The target is a GMP phosphodiesterase delta subunit domain-containing protein from Naegleria, or possibly one domain of it.

Target sequence: MSSQDVLKIEKMKMASKSKILWESDWSNHTFSEINKGEIAIKIPKEILQCKQVQREIVFSCVQPLKNLSLVQLVKLNGQDIERWDFDFGFVIPNSVNSWESVIEAAKEGTIGPEILSGNVTIDTAFYDGDKLVASNRVRVYYV

Starting minibinder sequence: GKTVEEVYEEEPGRSKRTRIEREGGKVRTTVTEELKSEEAPNFLDALLNPFRMFMRDYLSDEEIEEILRKIVKELQ

Predicted starting complex, target first:
Amino acid sequence: MSSQDVLKIEKMKMASKSKILWESDWSNHTFSEINKGEIAIKIPKEILQCKQVQREIVFSCVQPLKNLSLVQLVKLNGQDIERWDFDFGFVIPNSVNSWESVIEAAKEGTIGPEILSGNVTIDTAFYDGDKLVASNRVRVYYV
Amino acid sequence: GKTVEEVYEEEPGRSKRTRIEREGGKVRTTVTEELKSEEAPNFLDALLNPFRMFMRDYLSDEEIEEILRKIVKELQ
Repeated sequence: MSSQDVLKIEKMKMASKSKILWESDWSNHTFSEINKGEIAIKIPKEILQCKQVQREIVFSCVQPLKNLSLVQLVKLNGQDIERWDFDFGFVIPNSVNSWESVIEAAKEGTIGPEILSGNVTIDTAFYDGDKLVASNRVRVYYV
Repeated sequence: GKTVEEVYEEEPGRSKRTRIEREGGKVRTTVTEELKSEEAPNFLDALLNPFRMFMRDYLSDEEIEEILRKIVKELQ
């Protein structure tokens, strides 16, 4: 699994109050393609006013992972502005896995999309224990 | 048949539910994490706080806050 994906991301989805704000089918990509550069995504600007966001990651893995975790760094023009740590745990090999994360902000209403669009990146890193197994960078455009 | 195992873990500011369903040799695992920040940063606060800290070597606190007020007004 050195240069090959240990973890296959199948789908990603972001929603609020059951309304899907963004989704993407990643089943046709290997994680090595994802790790080769940043990926541009377009998200409805209404997400900036949501107090709660649900994120779902659907993934599979041929091998067991003893303690899968995820770190996300939100950056504005390269400056870290937020960090989230998520813990999945043990991954049963060849199972269908859904990882849902519900994030509630204390306050809604932020700076407008004209400042944020194209200037926000999200760095995601997956770990098995302390061992990095996959990562990517997404650049967000608010539309 | 189908078996279901579910484990719930809670600590301050977060909870985690793991649900494992087994049926016919197939396994489906769903992990749901809920995270709540006491003071979840919005992008504005996150932008402005690093700017304040960086600029304090060059500008007075009053000058920094005036600049930030103008930026906030234009963004709101």

Every structure and every change in binding described here is a computed prediction, with no measurement behind it.

With the starting design as the template, what happens if the binder takes Thr30 to Pro and Glu33 to His? Both lie in its third strand. Thr30 touches target Ser98, while Glu33 hydrogen-bonds to target Asp87 and Trp99 and pairs with the backbone of target Glu100 and Val102.

The mutant is predicted to impair binding severely, and it cannot be placed reliably on the target. Proline fits poorly in a strand and may disrupt the pairing, though losing Glu33 could also matter. The template stays as it was.

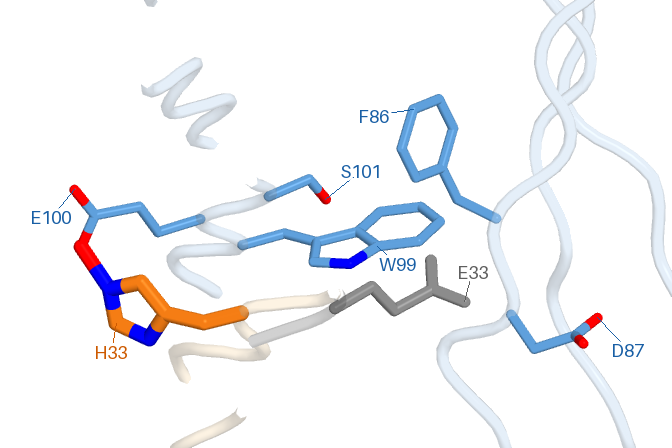
Glu33 to His, with the old side chain in gray, the new one in orange, and target Phe86, Asp87, Trp99 and Glu100 in blue. These views use one predicted model apiece and draw its polar contacts as dashes; the text counts only contacts that most of the models share.

Binder Thr29, in the same strand, rests against target Phe88 and pairs with the backbone of target Val96 and Ser98. What does Thr29 to Tyr do?

Computed binding goes down sharply, and no dependable complex emerges. The aromatic ring is probably too large for the space beside the paired strands.

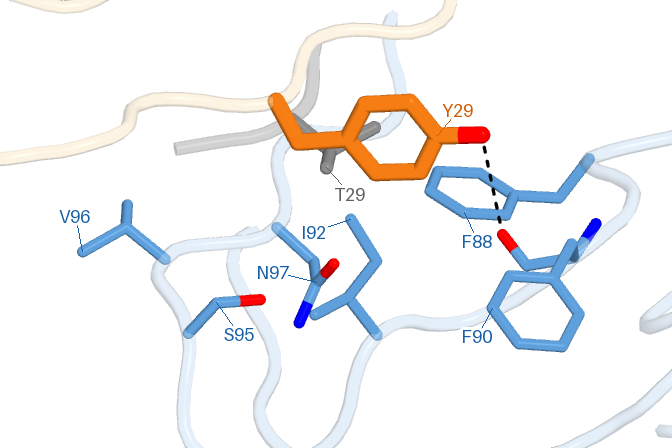
Thr29 to Tyr, with target Phe88, Phe90, Ile92 and Val96.

How does Ala46 to Pro fare in the binder's first helix, where the alanine only grazes target Ile81?

Predicted binding is about the same, and the change is not kept. The binder shifts, and the proline meets target Val74, Ile81 and Val120. Binder Phe43 and Leu44 lose nonpolar contacts, which may offset the gains.

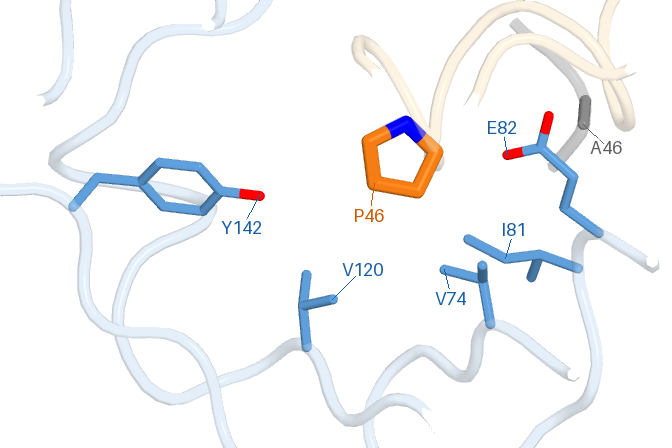
Ala46 to Pro near target Val74, Ile81 and Val120, with the old binder laid onto the new pose.

Suppose Thr29 to Tyr comes with Ala40 to Tyr. Binder Thr29 lies against target Phe88, and Ala40, in a binder loop, brushes target Ala106. What follows?

The predicted effect is strongly negative, with no trustworthy placement of the binder. Tyr29 did the same alone, so it is the likely cause, and the effect of Tyr40 remains unknown.

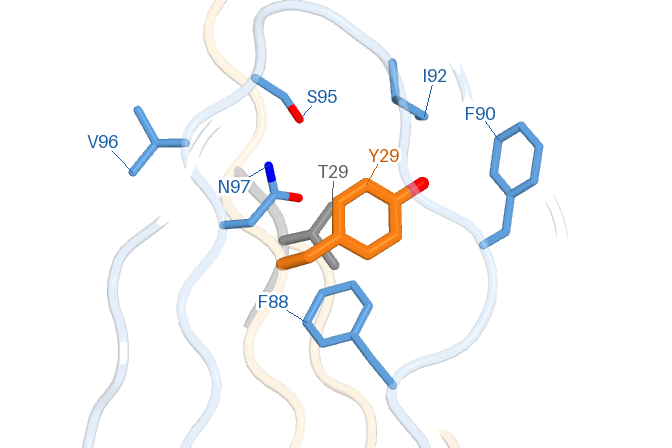
Thr29 to Tyr in the double mutant, with target Phe88, Ile92, Ser95 and Val96.

What comes of Lys16 to His with Glu34 to Gln? Lys16, in the binder's second strand, forms a salt bridge with target Asp87 and hydrogen-bonds to the backbone of that residue and of target Phe88. Glu34, in the third strand, touches target Val102.

Computed binding holds about level, and the template is unchanged. His16 keeps the hydrogen bonds, and Gln34 still touches target Val102. In the shifted pose, binder Arg14 takes over the salt bridge, which may compensate for the lysine.

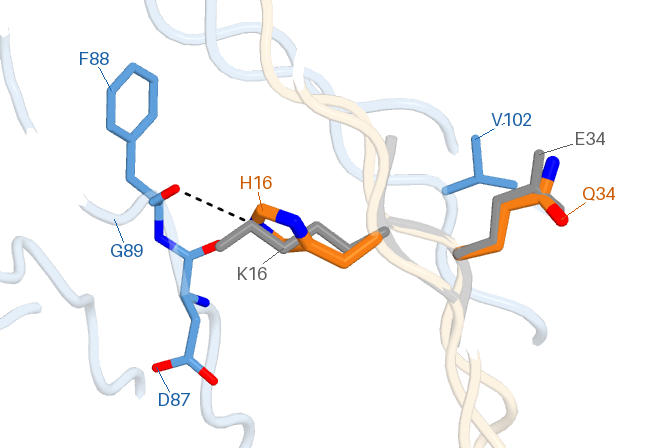
Lys16 to His and Glu34 to Gln, with target Asp87, Phe88, Gly89 and Val102.

Binder Thr30 touches target Ser98, whereas Glu74, in the binder's second helix, has no stable partner. How does Thr30 to Pro do alongside Glu74 to Gln?

This pair is predicted to weaken binding greatly, and the binder's position becomes uncertain. Both mutants carrying Pro30 behave alike, which suggests a distorted strand, although the proline is never tested alone.

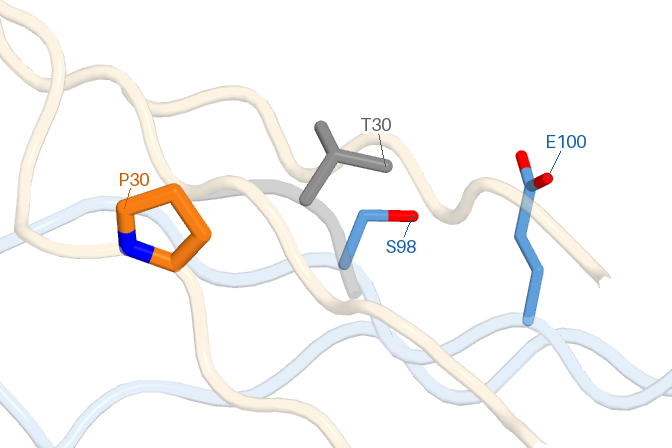
Thr30 to Pro beside target Ser98 and Glu100, with the mutant laid onto the earlier pose.

What is the effect of Asn49 to Val, in the binder's first helix, where the asparagine makes no lasting contact with the target?

The change is predicted to improve binding, and this mutant becomes the template. Val49 settles against target Ile122 and Val138. The binder shifts, and its Leu44 leaves target Ile111 for target Cys50, Lys51 and Gln52. Replacing a polar amide with a compact nonpolar group probably lets the helix sit against a hydrophobic surface, where burying asparagine would cost hydrogen bonds to water.

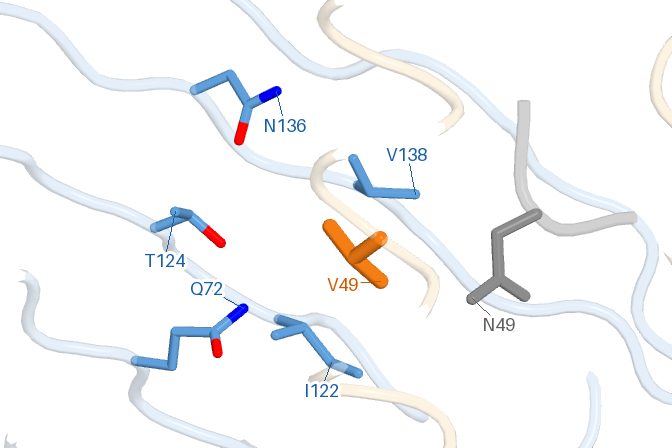
Asn49 to Val near target Ile122, Thr124 and Val138, with the old binder laid onto the new pose.

In this template, binder Glu74 forms a salt bridge with target Lys19 and touches target Leu21. What does Glu74 to Ile do?

Computed binding goes down a long way. Ile74 finds no steady partner, and as the binder shifts, its Leu44 leaves the target's Cys50 to Gln52 stretch. The glutamate may help hold the end of the second helix in place.

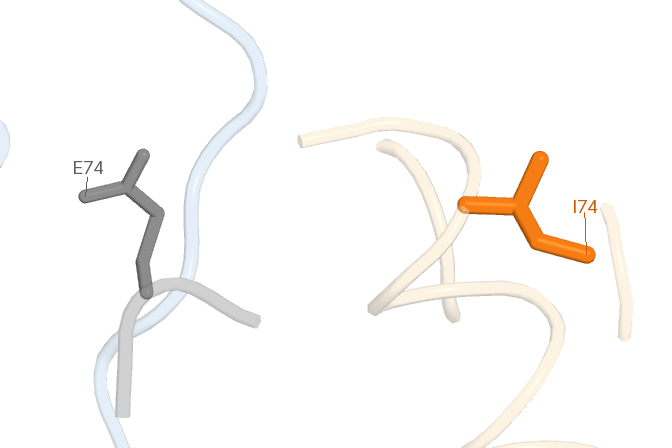
Glu74 to Ile, with the old binder laid onto the new pose and no target residue near enough to draw.

What if Leu47 to Met is combined with Leu68 to Phe? Leu47, in the binder's first helix, contacts target Val53, Arg55, Phe86 and Ile103. Leu68, in the second, contacts target Ile41.

The predicted effect is negative. Met47 lies against target Ile81 and Leu116 instead, and Phe68 against target Ile111. Both new side chains are nonpolar, so shape is the likelier problem, but neither change can be singled out.

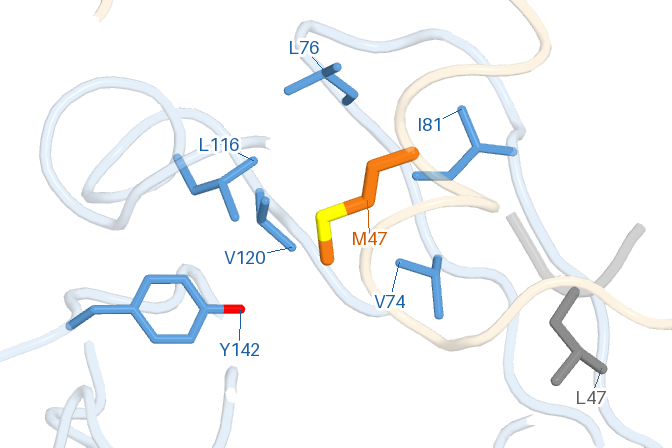
Leu47 to Met near target Val74, Ile81 and Leu116, with the old binder laid onto the new pose.

Asn42, in a binder loop, touches target Ala105, and Met53, in the first helix, sits against target Phe31, Thr124 and Asn136. How do Asn42 to His and Met53 to Lys fare together?

They are predicted to impair binding heavily. His42 keeps the old contact and adds target Glu108 and Gly109, but Lys53 holds on to nothing and the binder moves. A charge on a formerly packed helix face is a plausible cause, though this mutant does not isolate it.

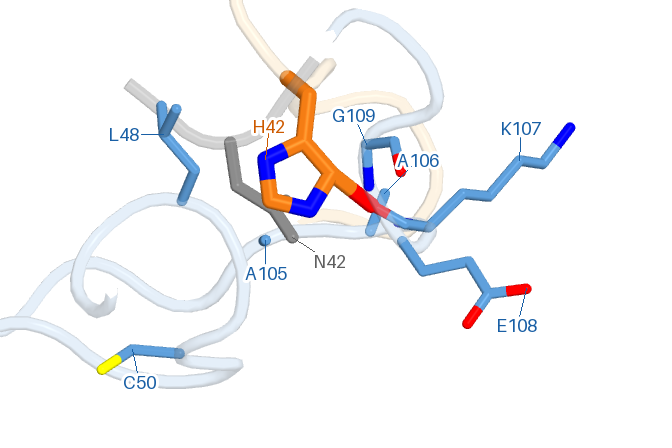
Asn42 to His, with target Ala105, Glu108 and Gly109.

What results from Lys36 to His with Ala46 to Gln? Lys36, in the binder's third strand, hardly reaches target Glu104. Binder Ala46 now touches target Ile122 and hydrogen-bonds through its backbone to target Gln72.

The predicted effect is large and negative. His36 gains a hydrogen bond to target Glu104, but Gln46 ends up against target Ile81, and binder Phe43 and Leu44 lose contacts as the pose shifts. The alanine's niche may be too tight for a long polar side chain.

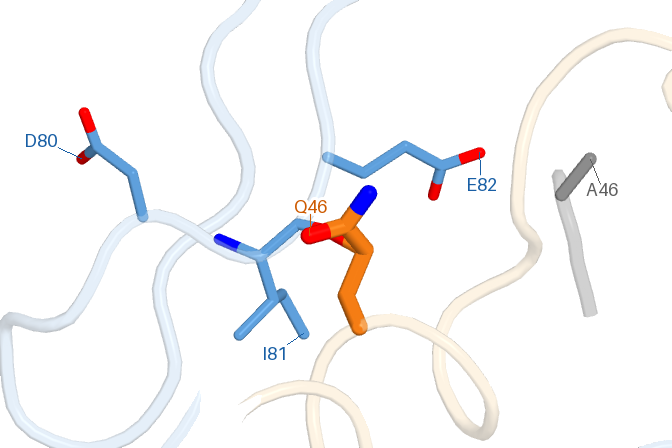
Ala46 to Gln beside target Asp80, Ile81 and Glu82, with the old binder laid onto the new pose.

Binder Glu34 touches target Val102 and lies near the like charge of target Glu104, while Arg69, in the binder's second helix, leans on target Pro44. What about Glu34 to Leu with Arg69 to Glu?

The predicted effect is roughly neutral, and neither change is kept. Leu34 contacts target Val102 and Glu104, and Glu69 still meets target Pro44. Unless the changes cancel, neither the repulsion at binder position 34 nor the charge at 69 seems to matter much.

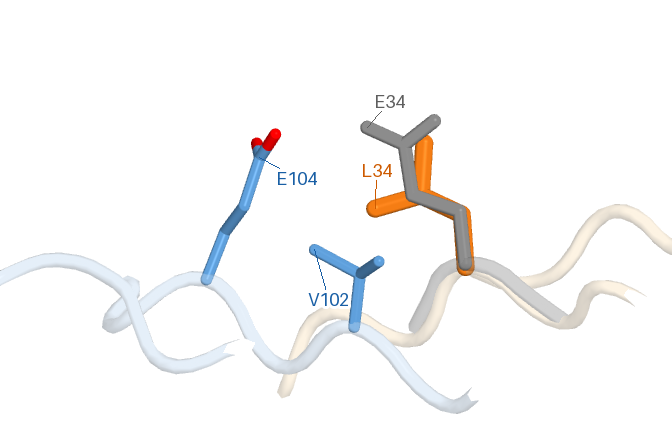
Glu34 to Leu, with target Val102 and Glu104.

How does Met53 to Gln fare alone, given the binder methionine's contacts with target Phe31, Thr124 and Asn136?

It is predicted to weaken binding markedly. Gln53 makes no persistent contact, and binder Leu44 loses its hold on target Cys50, Lys51 and Gln52 in a shifted pose. Glutamine is close to methionine in size, so this position probably needs nonpolar character, a reading that also fits Lys53.

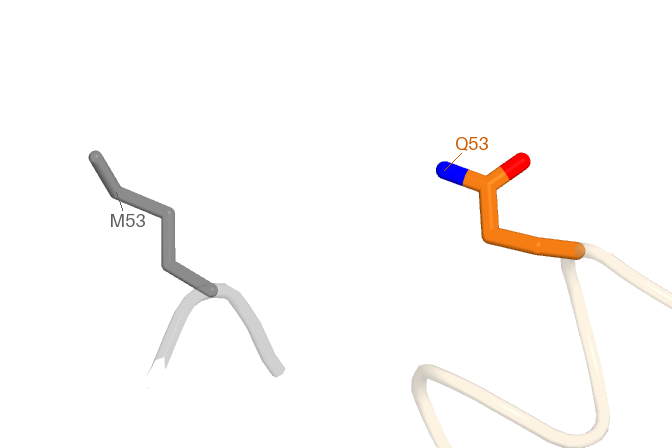
Met53 to Gln, with the old binder laid onto the new pose and no target residue within drawing range.

Ile67, in the binder's second helix, rests on target Trp22. What follows from Ile67 to Glu?

Computed binding goes down steeply. The binder adopts a different pose, in which Glu67 has no regular partner. A carboxylate is presumably a poor substitute for a hydrocarbon against the tryptophan ring.

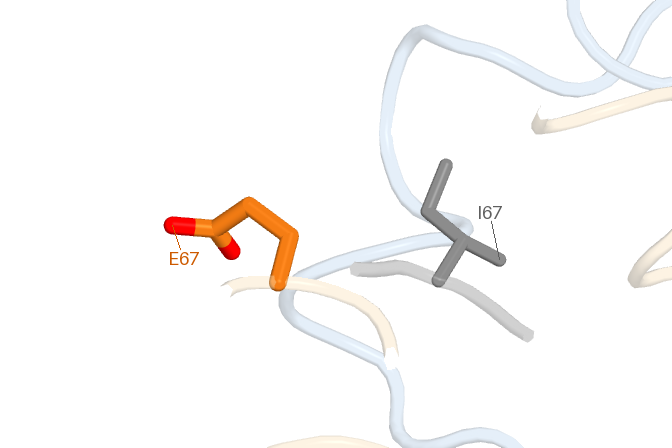
Ile67 to Glu, with the old binder laid onto the new pose and no target residue close enough to show.

What does Met55 to Ile do in the binder's first helix, where the methionine lies against target Trp22 and Trp26?

The change is predicted to impair binding greatly. Ile55 keeps no stable contact, and binder Phe43 and Leu44 lose partners as the pose shifts. Being nonpolar appears insufficient here: flexible methionine may fit against the rings in a way that the shorter, branched isoleucine cannot.

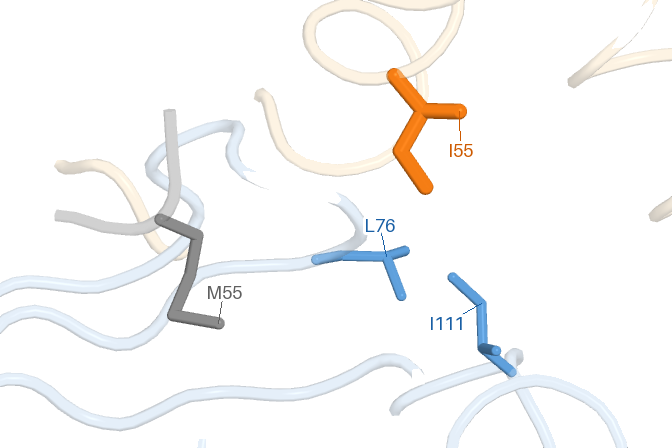
Met55 to Ile with target Leu76 and Ile111, and the old binder laid onto the new pose.

Binder Lys16 bridges to target Asp87 and bonds to the backbone there and at target Phe88, while binder Ala46 engages target Gln72 and Ile122. How do Lys16 to Arg and Ala46 to Gly turn out?

The predicted effect is strongly negative. Arg16 stays on target Asp87, and binder Arg14 picks up the salt bridge, but Gly46 loses touch with the target as the binder shifts. Since position 16 accepted histidine on the earlier template, suspicion falls on glycine, which removes a packing methyl group and tends to loosen helices.

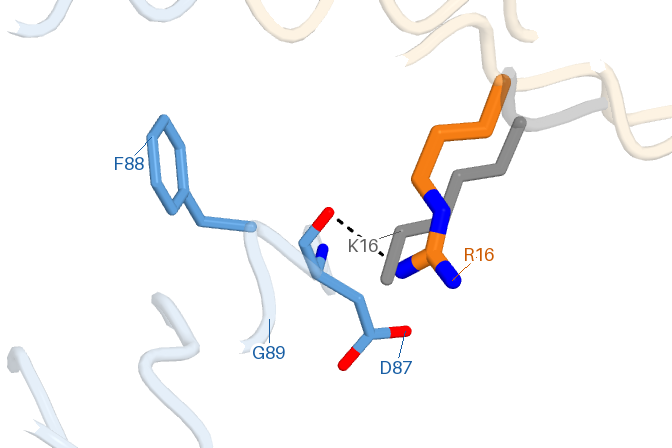
Lys16 to Arg, with target Asp87, Phe88 and Gly89.

What happens with Glu34 to Tyr and Arg52 to Leu? Binder Glu34 sits on target Val102, close to the negative charge of target Glu104. Arg52, in the binder's first helix, touches target Ile39 and Ile41 and hydrogen-bonds to the backbone of target Ala40.

Computed binding goes up, and both changes join Val49 in the template. Tyr34 contacts target Val102 and hydrogen-bonds to target Glu104, while Leu52 meets target Trp22. Nearby packing rearranges, bringing binder Leu48 to target Val53 and binder Pro50 to target Ile122 and Thr124. The gain may come from turning a repulsion into a hydrogen bond, from removing a charge among nonpolar residues, or from both. Mutants with Gln34 or Leu34 were neutral, so merely removing the glutamate is probably not enough.

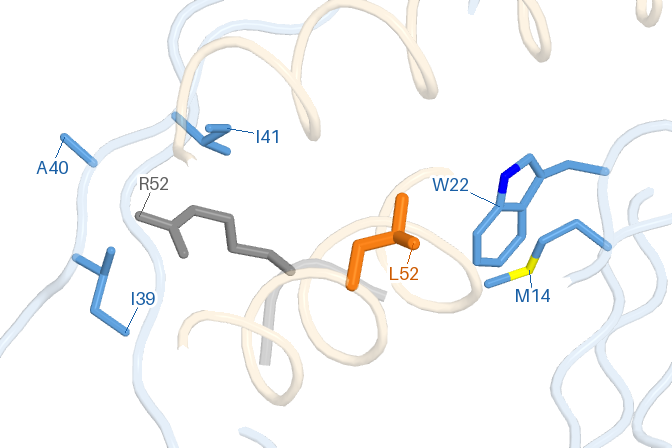
Arg52 to Leu, with target Met14, Trp22, Ile39, Ala40 and Ile41.

Phe51, in the binder's first helix, nestles among target Met12, Arg55, Ile57, Leu70 and Phe126. What is the effect of Phe51 to Met?

Predicted binding is essentially unchanged, and the template keeps Phe51. Methionine reaches the same residues except target Ile57, suggesting that this pocket needs nonpolar bulk more than an aromatic ring.

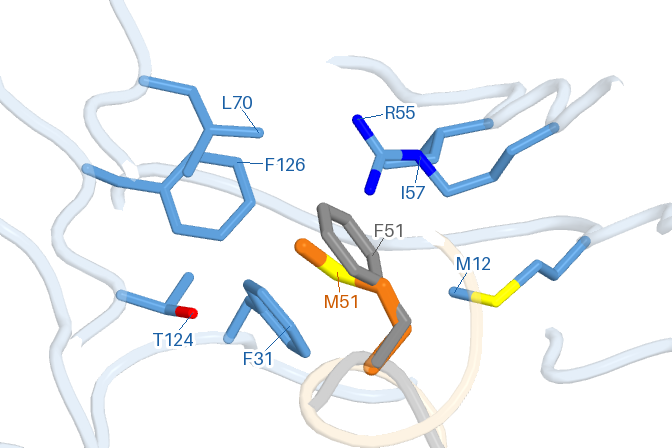
Phe51 to Met, with target Met12, Arg55, Ile57, Leu70 and Phe126.

How does Asp45 to His fare in the same helix, where the aspartate touches target Ile47 and hydrogen-bonds to target Tyr142?

Computed binding stays about where it was, so Asp45 remains. Histidine preserves both interactions, which suggests that a negative charge is not required here.

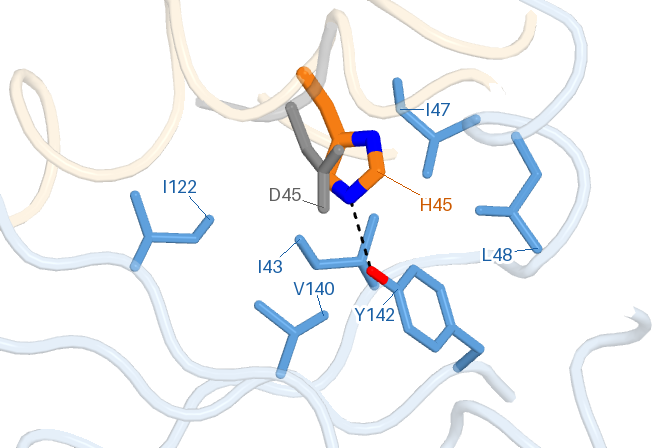
Asp45 to His, with target Ile43, Ile47, Val140 and Tyr142.

The best design overall carries Glu34 to Tyr, Asn49 to Val and Arg52 to Leu, which together are predicted to strengthen binding greatly over the start.

Final sequence: GKTVEEVYEEEPGRSKRTRIEREGGKVRTTVTEYLKSEEAPNFLDALLVPFLMFMRDYLSDEEIEEILRKIVKELQ

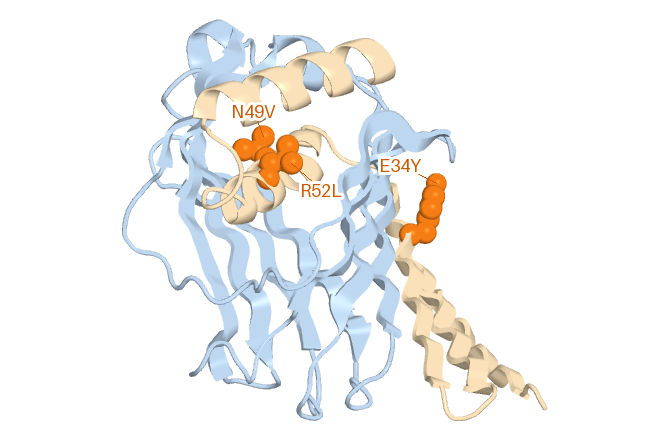
The whole final complex, with the target in pale blue, the binder in pale orange, and the side chains that differ from the start as orange spheres.

Against this target, the predictions favor a binder whose third strand pairs with the target backbone from Val96 to Glu104. That strand does best with a small residue such as threonine at 29 and without proline at 30. Tyrosine at 34 offers a hydrogen bond to target Glu104, though its benefit is seen only together with Leu52. On the neighboring binder strand, position 16 supplies hydrogen bonds to the backbone of target Asp87 and Phe88.

The predictions also favor a closely fitted, largely nonpolar first helix, with alanine at 46, valine at 49, a large hydrophobic residue at 51, leucine at 52 and methionines at 53 and 55. Binder Leu44 sits against the target's Cys50 to Gln52 stretch, and many mutants with weaker predicted binding lose some or all of that contact. In the second helix, the preferred residues are nonpolar Ile67 against target Trp22 and Glu74 beside target Leu21. Binder positions 45 and 69 appear tolerant of a change in charge. The changes to avoid, by these predictions, are polar or charged residues at 53 and 67, isoleucine at 55 or 74, Met47 combined with Phe68, and probably glutamine or glycine at 46.